Mutating a nanobody against a bacterial Mrr domain

The target was a bacterial protein containing a type IV restriction endonuclease Mrr domain, and the binder was a nanobody. All structures and all changes in binding were computed, not measured. Residues are numbered sequentially along each chain, with no antibody numbering scheme.

Target: MPEVHSWKIYEDAARQVLVDIRQLLGLSSVEGKQNSNGKSGTTWELDAKAWREGSDGFLVIEVRRRTSGGLKQEDIAAIAYRILDVGASGGVVVSPLPLQKGAKIVAATADIAHVLLSPESTTESYLAEFMGRRFLGATVVETVNATDTCDAEVFGAKSNGV

Starting design: QVQLVESGGGLVQAGGSLRLSCAASGITVSDYAMAWYRQDPGKQRALVARITILGTINYDDSVKGRFTISRDNAKNTVHLQMNSLKPEDTAVYYCNADRIAEFADYWGQGTQVTVSS

Predicted starting complex, target first:
Amino acid sequence: MPEVHSWKIYEDAARQVLVDIRQLLGLSSVEGKQNSNGKSGTTWELDAKAWREGSDGFLVIEVRRRTSGGLKQEDIAAIAYRILDVGASGGVVVSPLPLQKGAKIVAATADIAHVLLSPESTTESYLAEFMGRRFLGATVVETVNATDTCDAEVFGAKSNGV
Amino acid sequence: QVQLVESGGGLVQAGGSLRLSCAASGITVSDYAMAWYRQDPGKQRALVARITILGTINYDDSVKGRFTISRDNAKNTVHLQMNSLKPEDTAVYYCNADRIAEFADYWGQGTQVTVSS
């Protein structure tokens, strides 16, 4: 069904964006989908797993393509429990809409970063919004050619501003 | 603006105890995952103990049962109680404050711990 393929495409795109900007997020690597054992005795299928520069431990990455509304606090609470159960240091949730108010509170409390990535977003557009918000500086983008490879446009944009 | 200042290091004989303190300013320690790292000469920093925002505590296997991390929110400080010290515990110890939700972390200047045999 087309919708099943759309979820997979979004998940793959989200993972690639995180790989492409991993150094700006302080991540040393992003590993793909895998199973992890929980302290509870169950196993969890993580959408991705990321390691941080200079830190010991890993982050849980969960991709949720929900276009009918922002993620609810129950959705984030389930991710928070997963983080606790696998012994992660925190997490990243990638979704296309702003979190609902309760979800924002739970994410902050559980140390879960939210990456807002619409289905129409490109790596360049996300990077421009992220850098503008986080560093209060402009991202200098002189020439950017959209391609099927996400990493190429960031290569030219890394001009010394950070 | 943000500062982490470690104290409580020094010279101690094997079998002794030290209590490291990390005084934070510019942040509230309860909003951060707080950790102690050590650095041996010529090596990268390694995690010793961490207390997450949710209160989960992780220790390196070599210090389990001997070291205790704690957070004092009223004083905005984090402590590492180091008991049964061994010469191999000799290192510079660093305080770390980490907020994954903001992709932000901070480090102190470090405090020297020296354990003589």

The starting design sat on the target mainly through CDR3. Binder D98 formed a salt bridge with target R52, the backbone of I100 and A101 hydrogen-bonded to target D111, and F103 lay against target L25, A113 and F130. In CDR2, R50 bonded to the backbone of target D56, while I53 and L54 covered target T109 to D111. Each mutant below was made from the best design so far, called the parent.

1. R99N, I100V, D105Q and Y106L were made in CDR3. R99 had bonded to the backbone of target A108, I100 had rested on target R52, L59, S89 and D111, D105 had grazed R52, and Y106 had no steady partner. The mutations were expected to raise affinity, and this mutant became the parent. V100 kept target L59 and D111, N99 brushed D111, and Q105 brushed R52 and E53. The binder shifted, giving up contacts at L47, I53 and L54 while framework Q44 and R45 met the target's G54–S55 loop. That new foothold may explain the gain, though no single mutation could be credited.

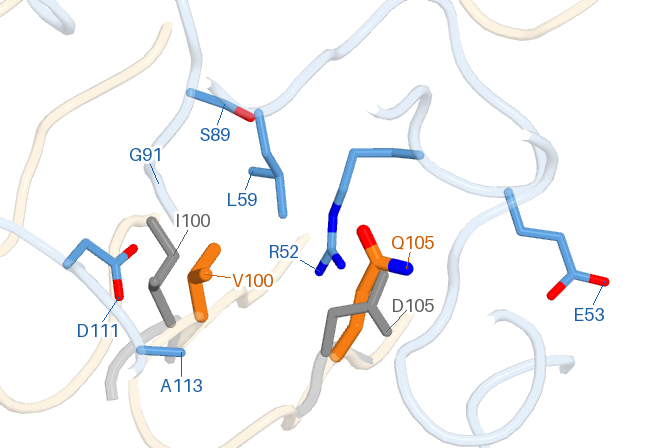
I100V and D105Q near target R52, E53, L59 and D111, with the old binder laid onto the new pose, old side chains gray, new ones orange and target residues blue. Throughout, dashed lines are the polar contacts of just the one model drawn; some don't hold up in repeat predictions, and the text doesn't count them.

2. V100K and E102Y replaced a valine touching target L59 and D111 and a glutamate with no steady contact. The predicted verdict was strongly destabilizing for binding, and the parent stayed. The mutant could not be placed reliably on the target. A lysine might pair with target D111, but it would also bring a charge close to the hydrophobic L59 and the positive R52.

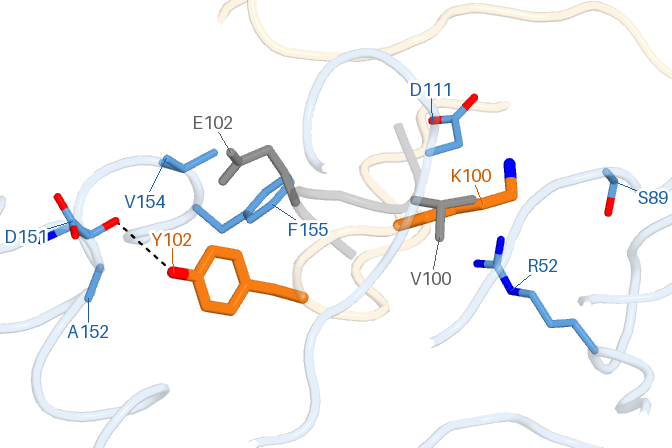
V100K and E102Y with target R52, S89 and D111.

3. V100A shortened the side chain lying on target L59, and Q105W put a large ring where glutamine had skimmed target R52 and E53. In the model, the pair seemed to diminish affinity sharply, and it was dropped. No dependable docking emerged. Tryptophan may have suited that charged edge poorly, but the two effects could not be separated.

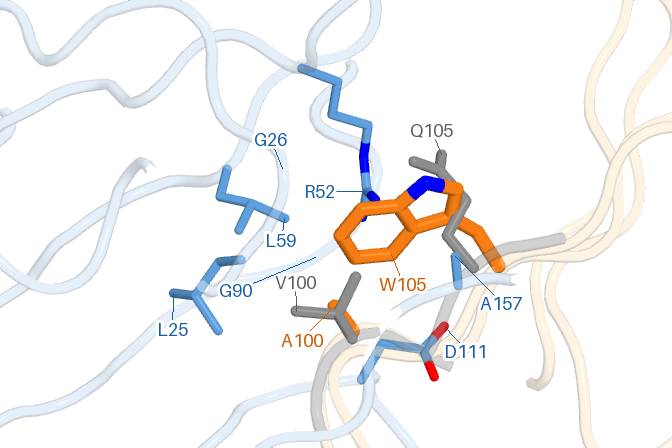
V100A and Q105W with target R52, L59 and D111.

4. R50M and L54H in CDR2 were combined with N99Y and Q105L. R50 had leaned on target S89 and L54 on T109, while N99 and Q105 had only light contacts. In short, much worse binding was predicted, and the parent was kept. The binder's position became uncertain. Methionine and leucine both removed polar groups from beside polar target residues, a possible cause among several.

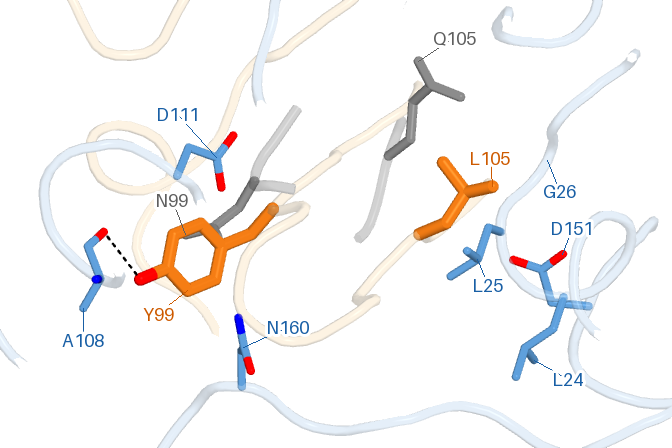
Q105L and N99Y with target L25, A108 and D111.

5. D98G removed the partner of target R52, and N99D altered a residue that grazed target D111. These mutations were expected to lower affinity greatly and were discarded. The model found no convincing arrangement. The likely reason was electrostatic: the salt bridge was gone, and the negative charge had moved toward another aspartate.

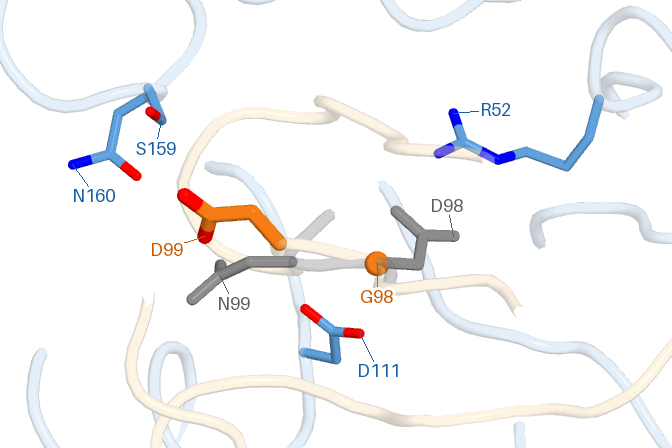
D98G and N99D near target R52 and D111, with the mutant laid onto the parent's pose.

6. V100N and F103L changed the residue on target L59 and D111 and the ring on target L25 and A113. The computed effect on binding was heavily destabilizing, so the parent remained. No binding mode stood out. Both mutations plausibly weakened the hydrophobic center of the interface, one by adding an amide and the other by removing a broad, flat ring.

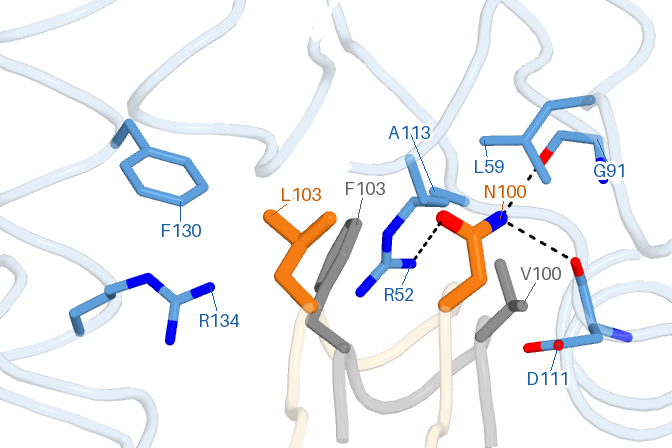
V100N and F103L with target L59, D111, A113 and F130.

7. Y32K changed a CDR1 residue with no steady contact, and V100F enlarged the one against target L59 and D111. Modelled affinity seemed to fall steeply, and neither was kept. The complex was poorly defined. Phenylalanine is hydrophobic like valine, so its bulk was the more likely problem, although Y32K may have disturbed the binder's own loops.

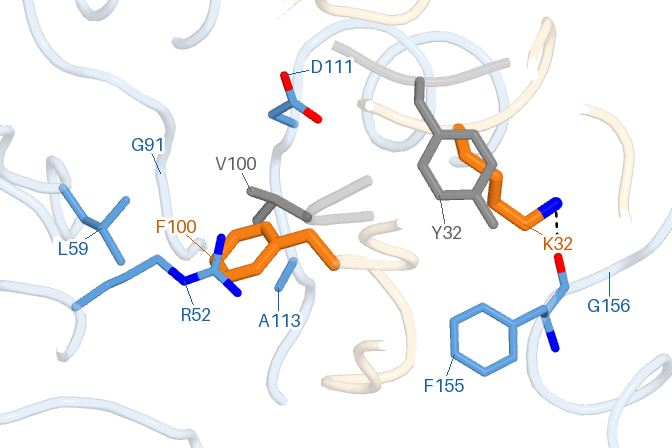
V100F and Y32K with target R52, L59, D111 and A113.

8. V100R replaced the valine on target L59 and D111, and Q105L the glutamine at the edge of target R52 and E53. The upshot was a prediction of far weaker binding, leaving the parent in place. The mutant took up no reliable position. Arginine was probably too long for the site, and leucine could offer no hydrogen bonds to the charged edge.

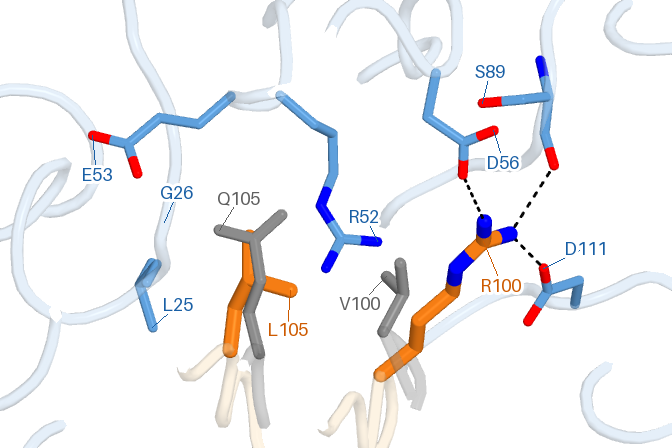
V100R and Q105L with target R52, E53, S89 and D111.

9. V100R, again replacing the contact with target L59 and D111, was paired with L106F, at a position with no steady partner. This pair was expected to reduce affinity severely and was set aside. Docking was again uncertain. Two different companions had now given the same result, which cast suspicion on the arginine.

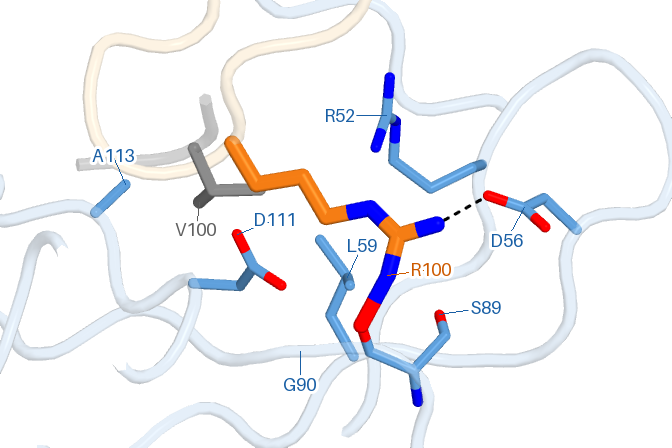
V100R with target R52, L59, S89 and D111.

10. Q105T and L106G changed a residue that just reached target R52 and E53 and one with no lasting contact. They were predicted to be strongly destabilizing for binding, and the parent stood. No trustworthy complex resulted, which such sparse contacts did not explain. Glycine may have loosened the base of CDR3.

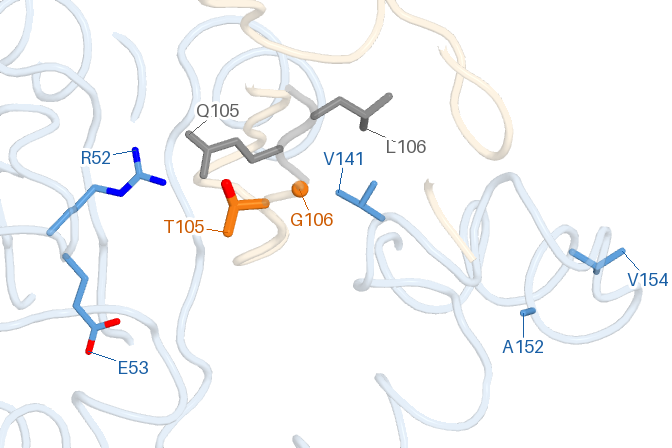
Q105T and L106G with target R52 and E53.

11. R50S shortened the side chain on target S89, and V100Y placed a ring at the contact with target L59 and D111. Computed affinity appeared much diminished, and the mutant was rejected. It had no well-defined placement. Crowding at binder position 100 would agree with the phenylalanine and arginine mutants, but losing R50 may also have mattered.

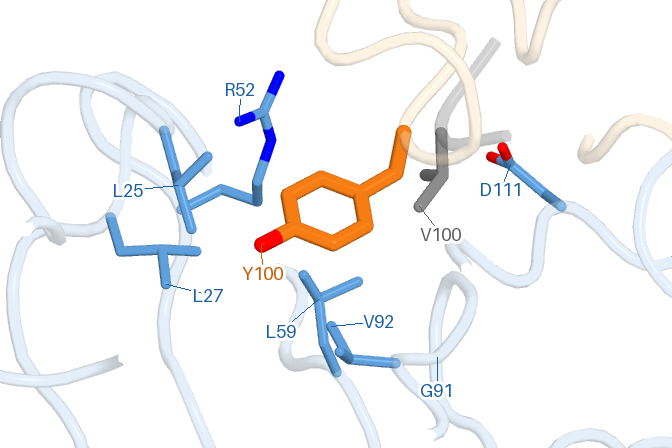
V100Y with target R52, L59, V92 and D111.

12. N99S, E102S, A104L and Q105F were made together. N99 had grazed target D111 and Q105 target R52 and E53, while the other two had no steady contact. In brief, binding was predicted to be far worse, and the parent was retained. S99 hydrogen-bonded to target D111, L104 brushed R52, and F105 spread over E53 to S55. The binder moved, gaining contacts at L47, I53 and A101, but Q44 and R45 left the target's G54–S55 loop. The new ring may have displaced the framework from that foothold.

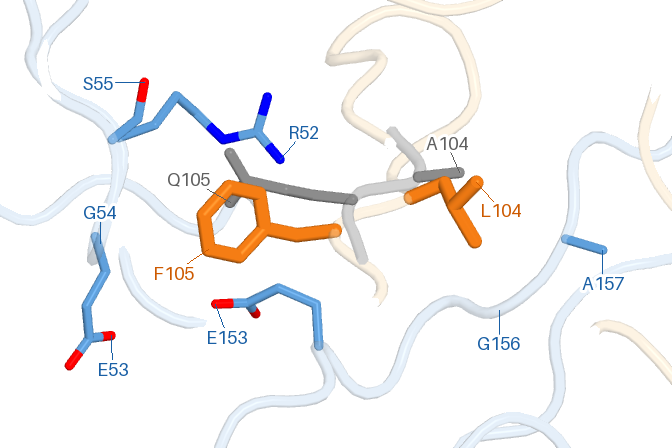
Q105F and A104L with target R52, E53, G54 and S55.

13. L54E, N99K, A104L and Q105N came next. L54 had rested on target T109, N99 and Q105 had their light contacts, and A104 had no steady one. The set was expected to lower affinity and was not carried forward. E54 still met target T109, K99 only grazed D111, L104 reached R134, and N105 hydrogen-bonded to S55. As the binder shifted, however, Y37 and Q44 lost target S55, and R45 lost its backbone bond to G54. Once more, new side-chain contacts apparently failed to repay the loss of framework ones.

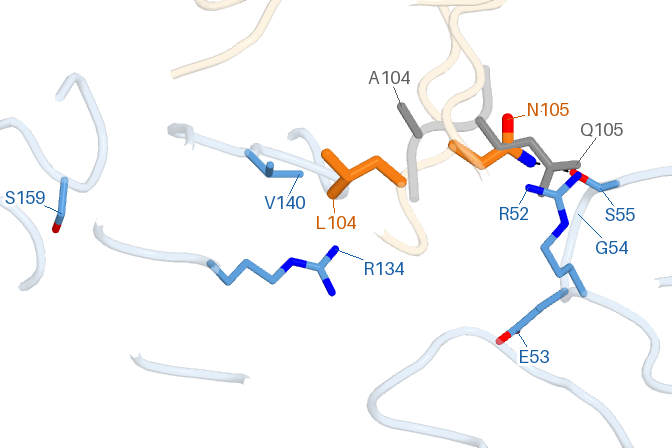
Q105N and A104L with target R52, G54, S55 and R134.

14. F103L replaced the ring on target L25 and A113, and Q105V the glutamine beside target R52 and E53. The predicted verdict was severely destabilizing for binding, and both were dropped. The model could not settle on a complex. This second loss with F103L suggested that the hydrophobic patch needed the ring, though a nonpolar residue at binder position 105 was also suspect.

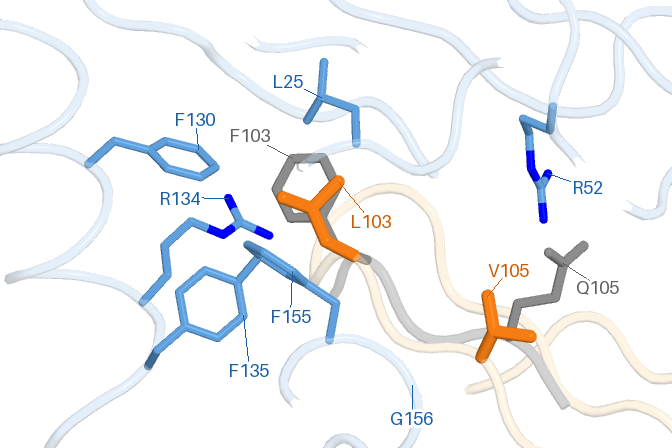
F103L and Q105V with target L25, R52, F130 and R134.

15. L54S and V100A trimmed the side chains resting on target T109 and on target L59 and D111. In the model they seemed to enhance affinity, and this mutant became the parent. S54 only skimmed target T109, while A100 met G90 and kept the backbone bond to D111. The binder resettled, with I53 back on target D111 and F103 reaching L59, although D98 came near the like charge of D111. Smaller side chains may have let the ring seat more fully. The result also pointed to Q105W, rather than alanine alone, as the trouble in mutant 3.

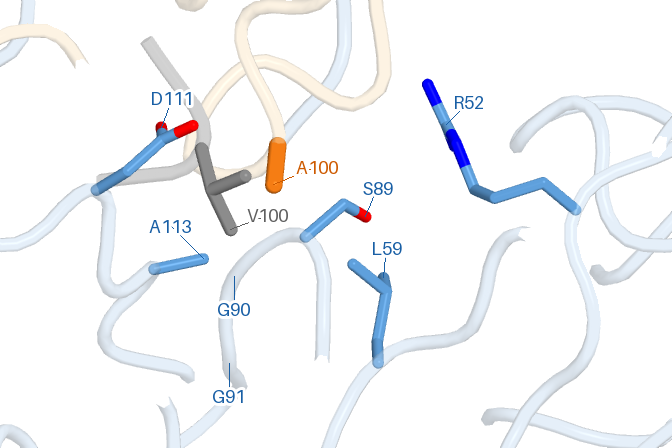
V100A with target L59, S89, G90 and D111.

16. N99Y and A104L enlarged residues that lightly touched target D111 and R52, respectively. The short version was a prediction of better binding, and the mutant became the parent. The binder shifted, but Y99 and L104 touched the same partners just as lightly, so the contacts did not explain the gain. Both mutations had appeared in poorer mutants, which showed how much their effect could depend on the accompanying changes.

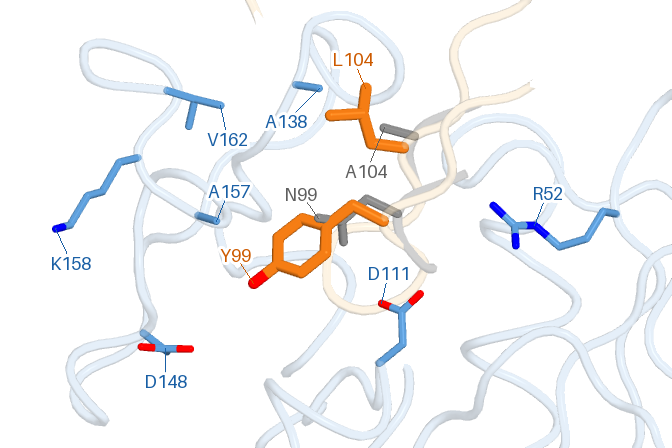
A104L and N99Y with target R52 and D111.

17. Y99V changed the residue grazing target D111, and L106Y restored the original tyrosine at a position without steady contact. The pair was expected to raise affinity and was kept. Neither residue gained a partner, but in the adjusted pose R50 hydrogen-bonded to target S89, A100 met S89, and A101 met A113, while Q105 came off R52. The benefit was probably indirect, through the shape of CDR3.

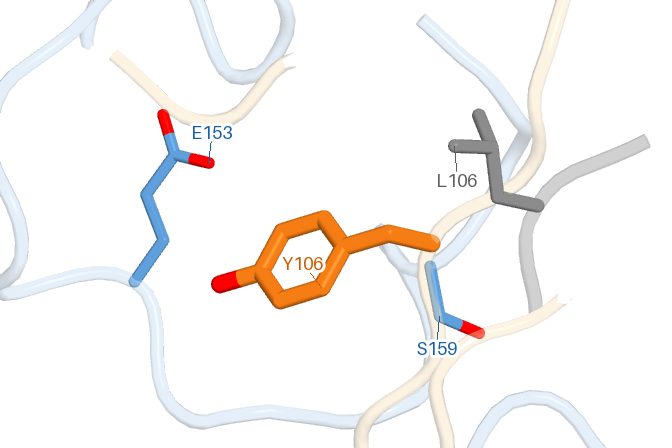
L106Y with target E153 and S159.

Mutant 17 was the best design overall, with a confidently modelled interface and far better predicted binding than the start. It carried L54S, R99V, I100A, A104L and D105Q.

Final design: QVQLVESGGGLVQAGGSLRLSCAASGITVSDYAMAWYRQDPGKQRALVARITISGTINYDDSVKGRFTISRDNAKNTVHLQMNSLKPEDTAVYYCNADVAAEFLQYWGQGTQVTVSS

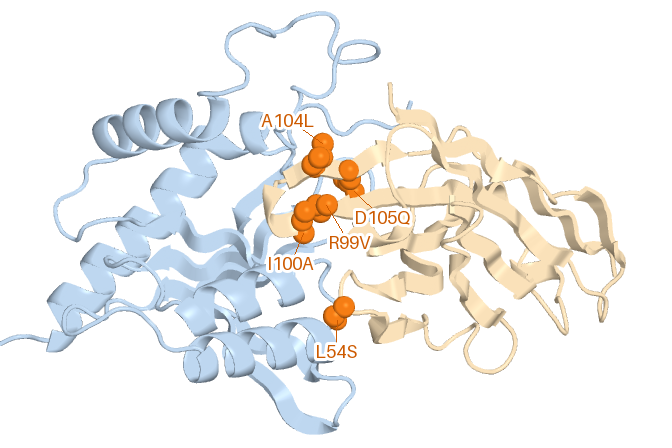
The whole final complex, with the target pale blue, the binder pale orange and the side chains that differ from the start as orange spheres.

For this target, the predictions favored a CDR3 that hydrogen-bonds through its backbone to target D111 and R134, with a small nonpolar residue at binder position 100, an aspartate at 98 to pair with target R52, and a phenylalanine at 103 to cover target L25, L59, V92 and A113. Around that center, they favored binder R50 bonding to target A88 and S89, and framework Y37, Q44, R45, L47 and W107 holding the target's G54–D56 loop. Binder position 99 accepted varied side chains, and a small serine served at 54. The changes to avoid were large or polar residues at 100, loss of R50, D98 or F103, and replacement of Q105, particularly by a hydrophobic residue. Because mutations were always made in groups, each of these preferences remains an inference.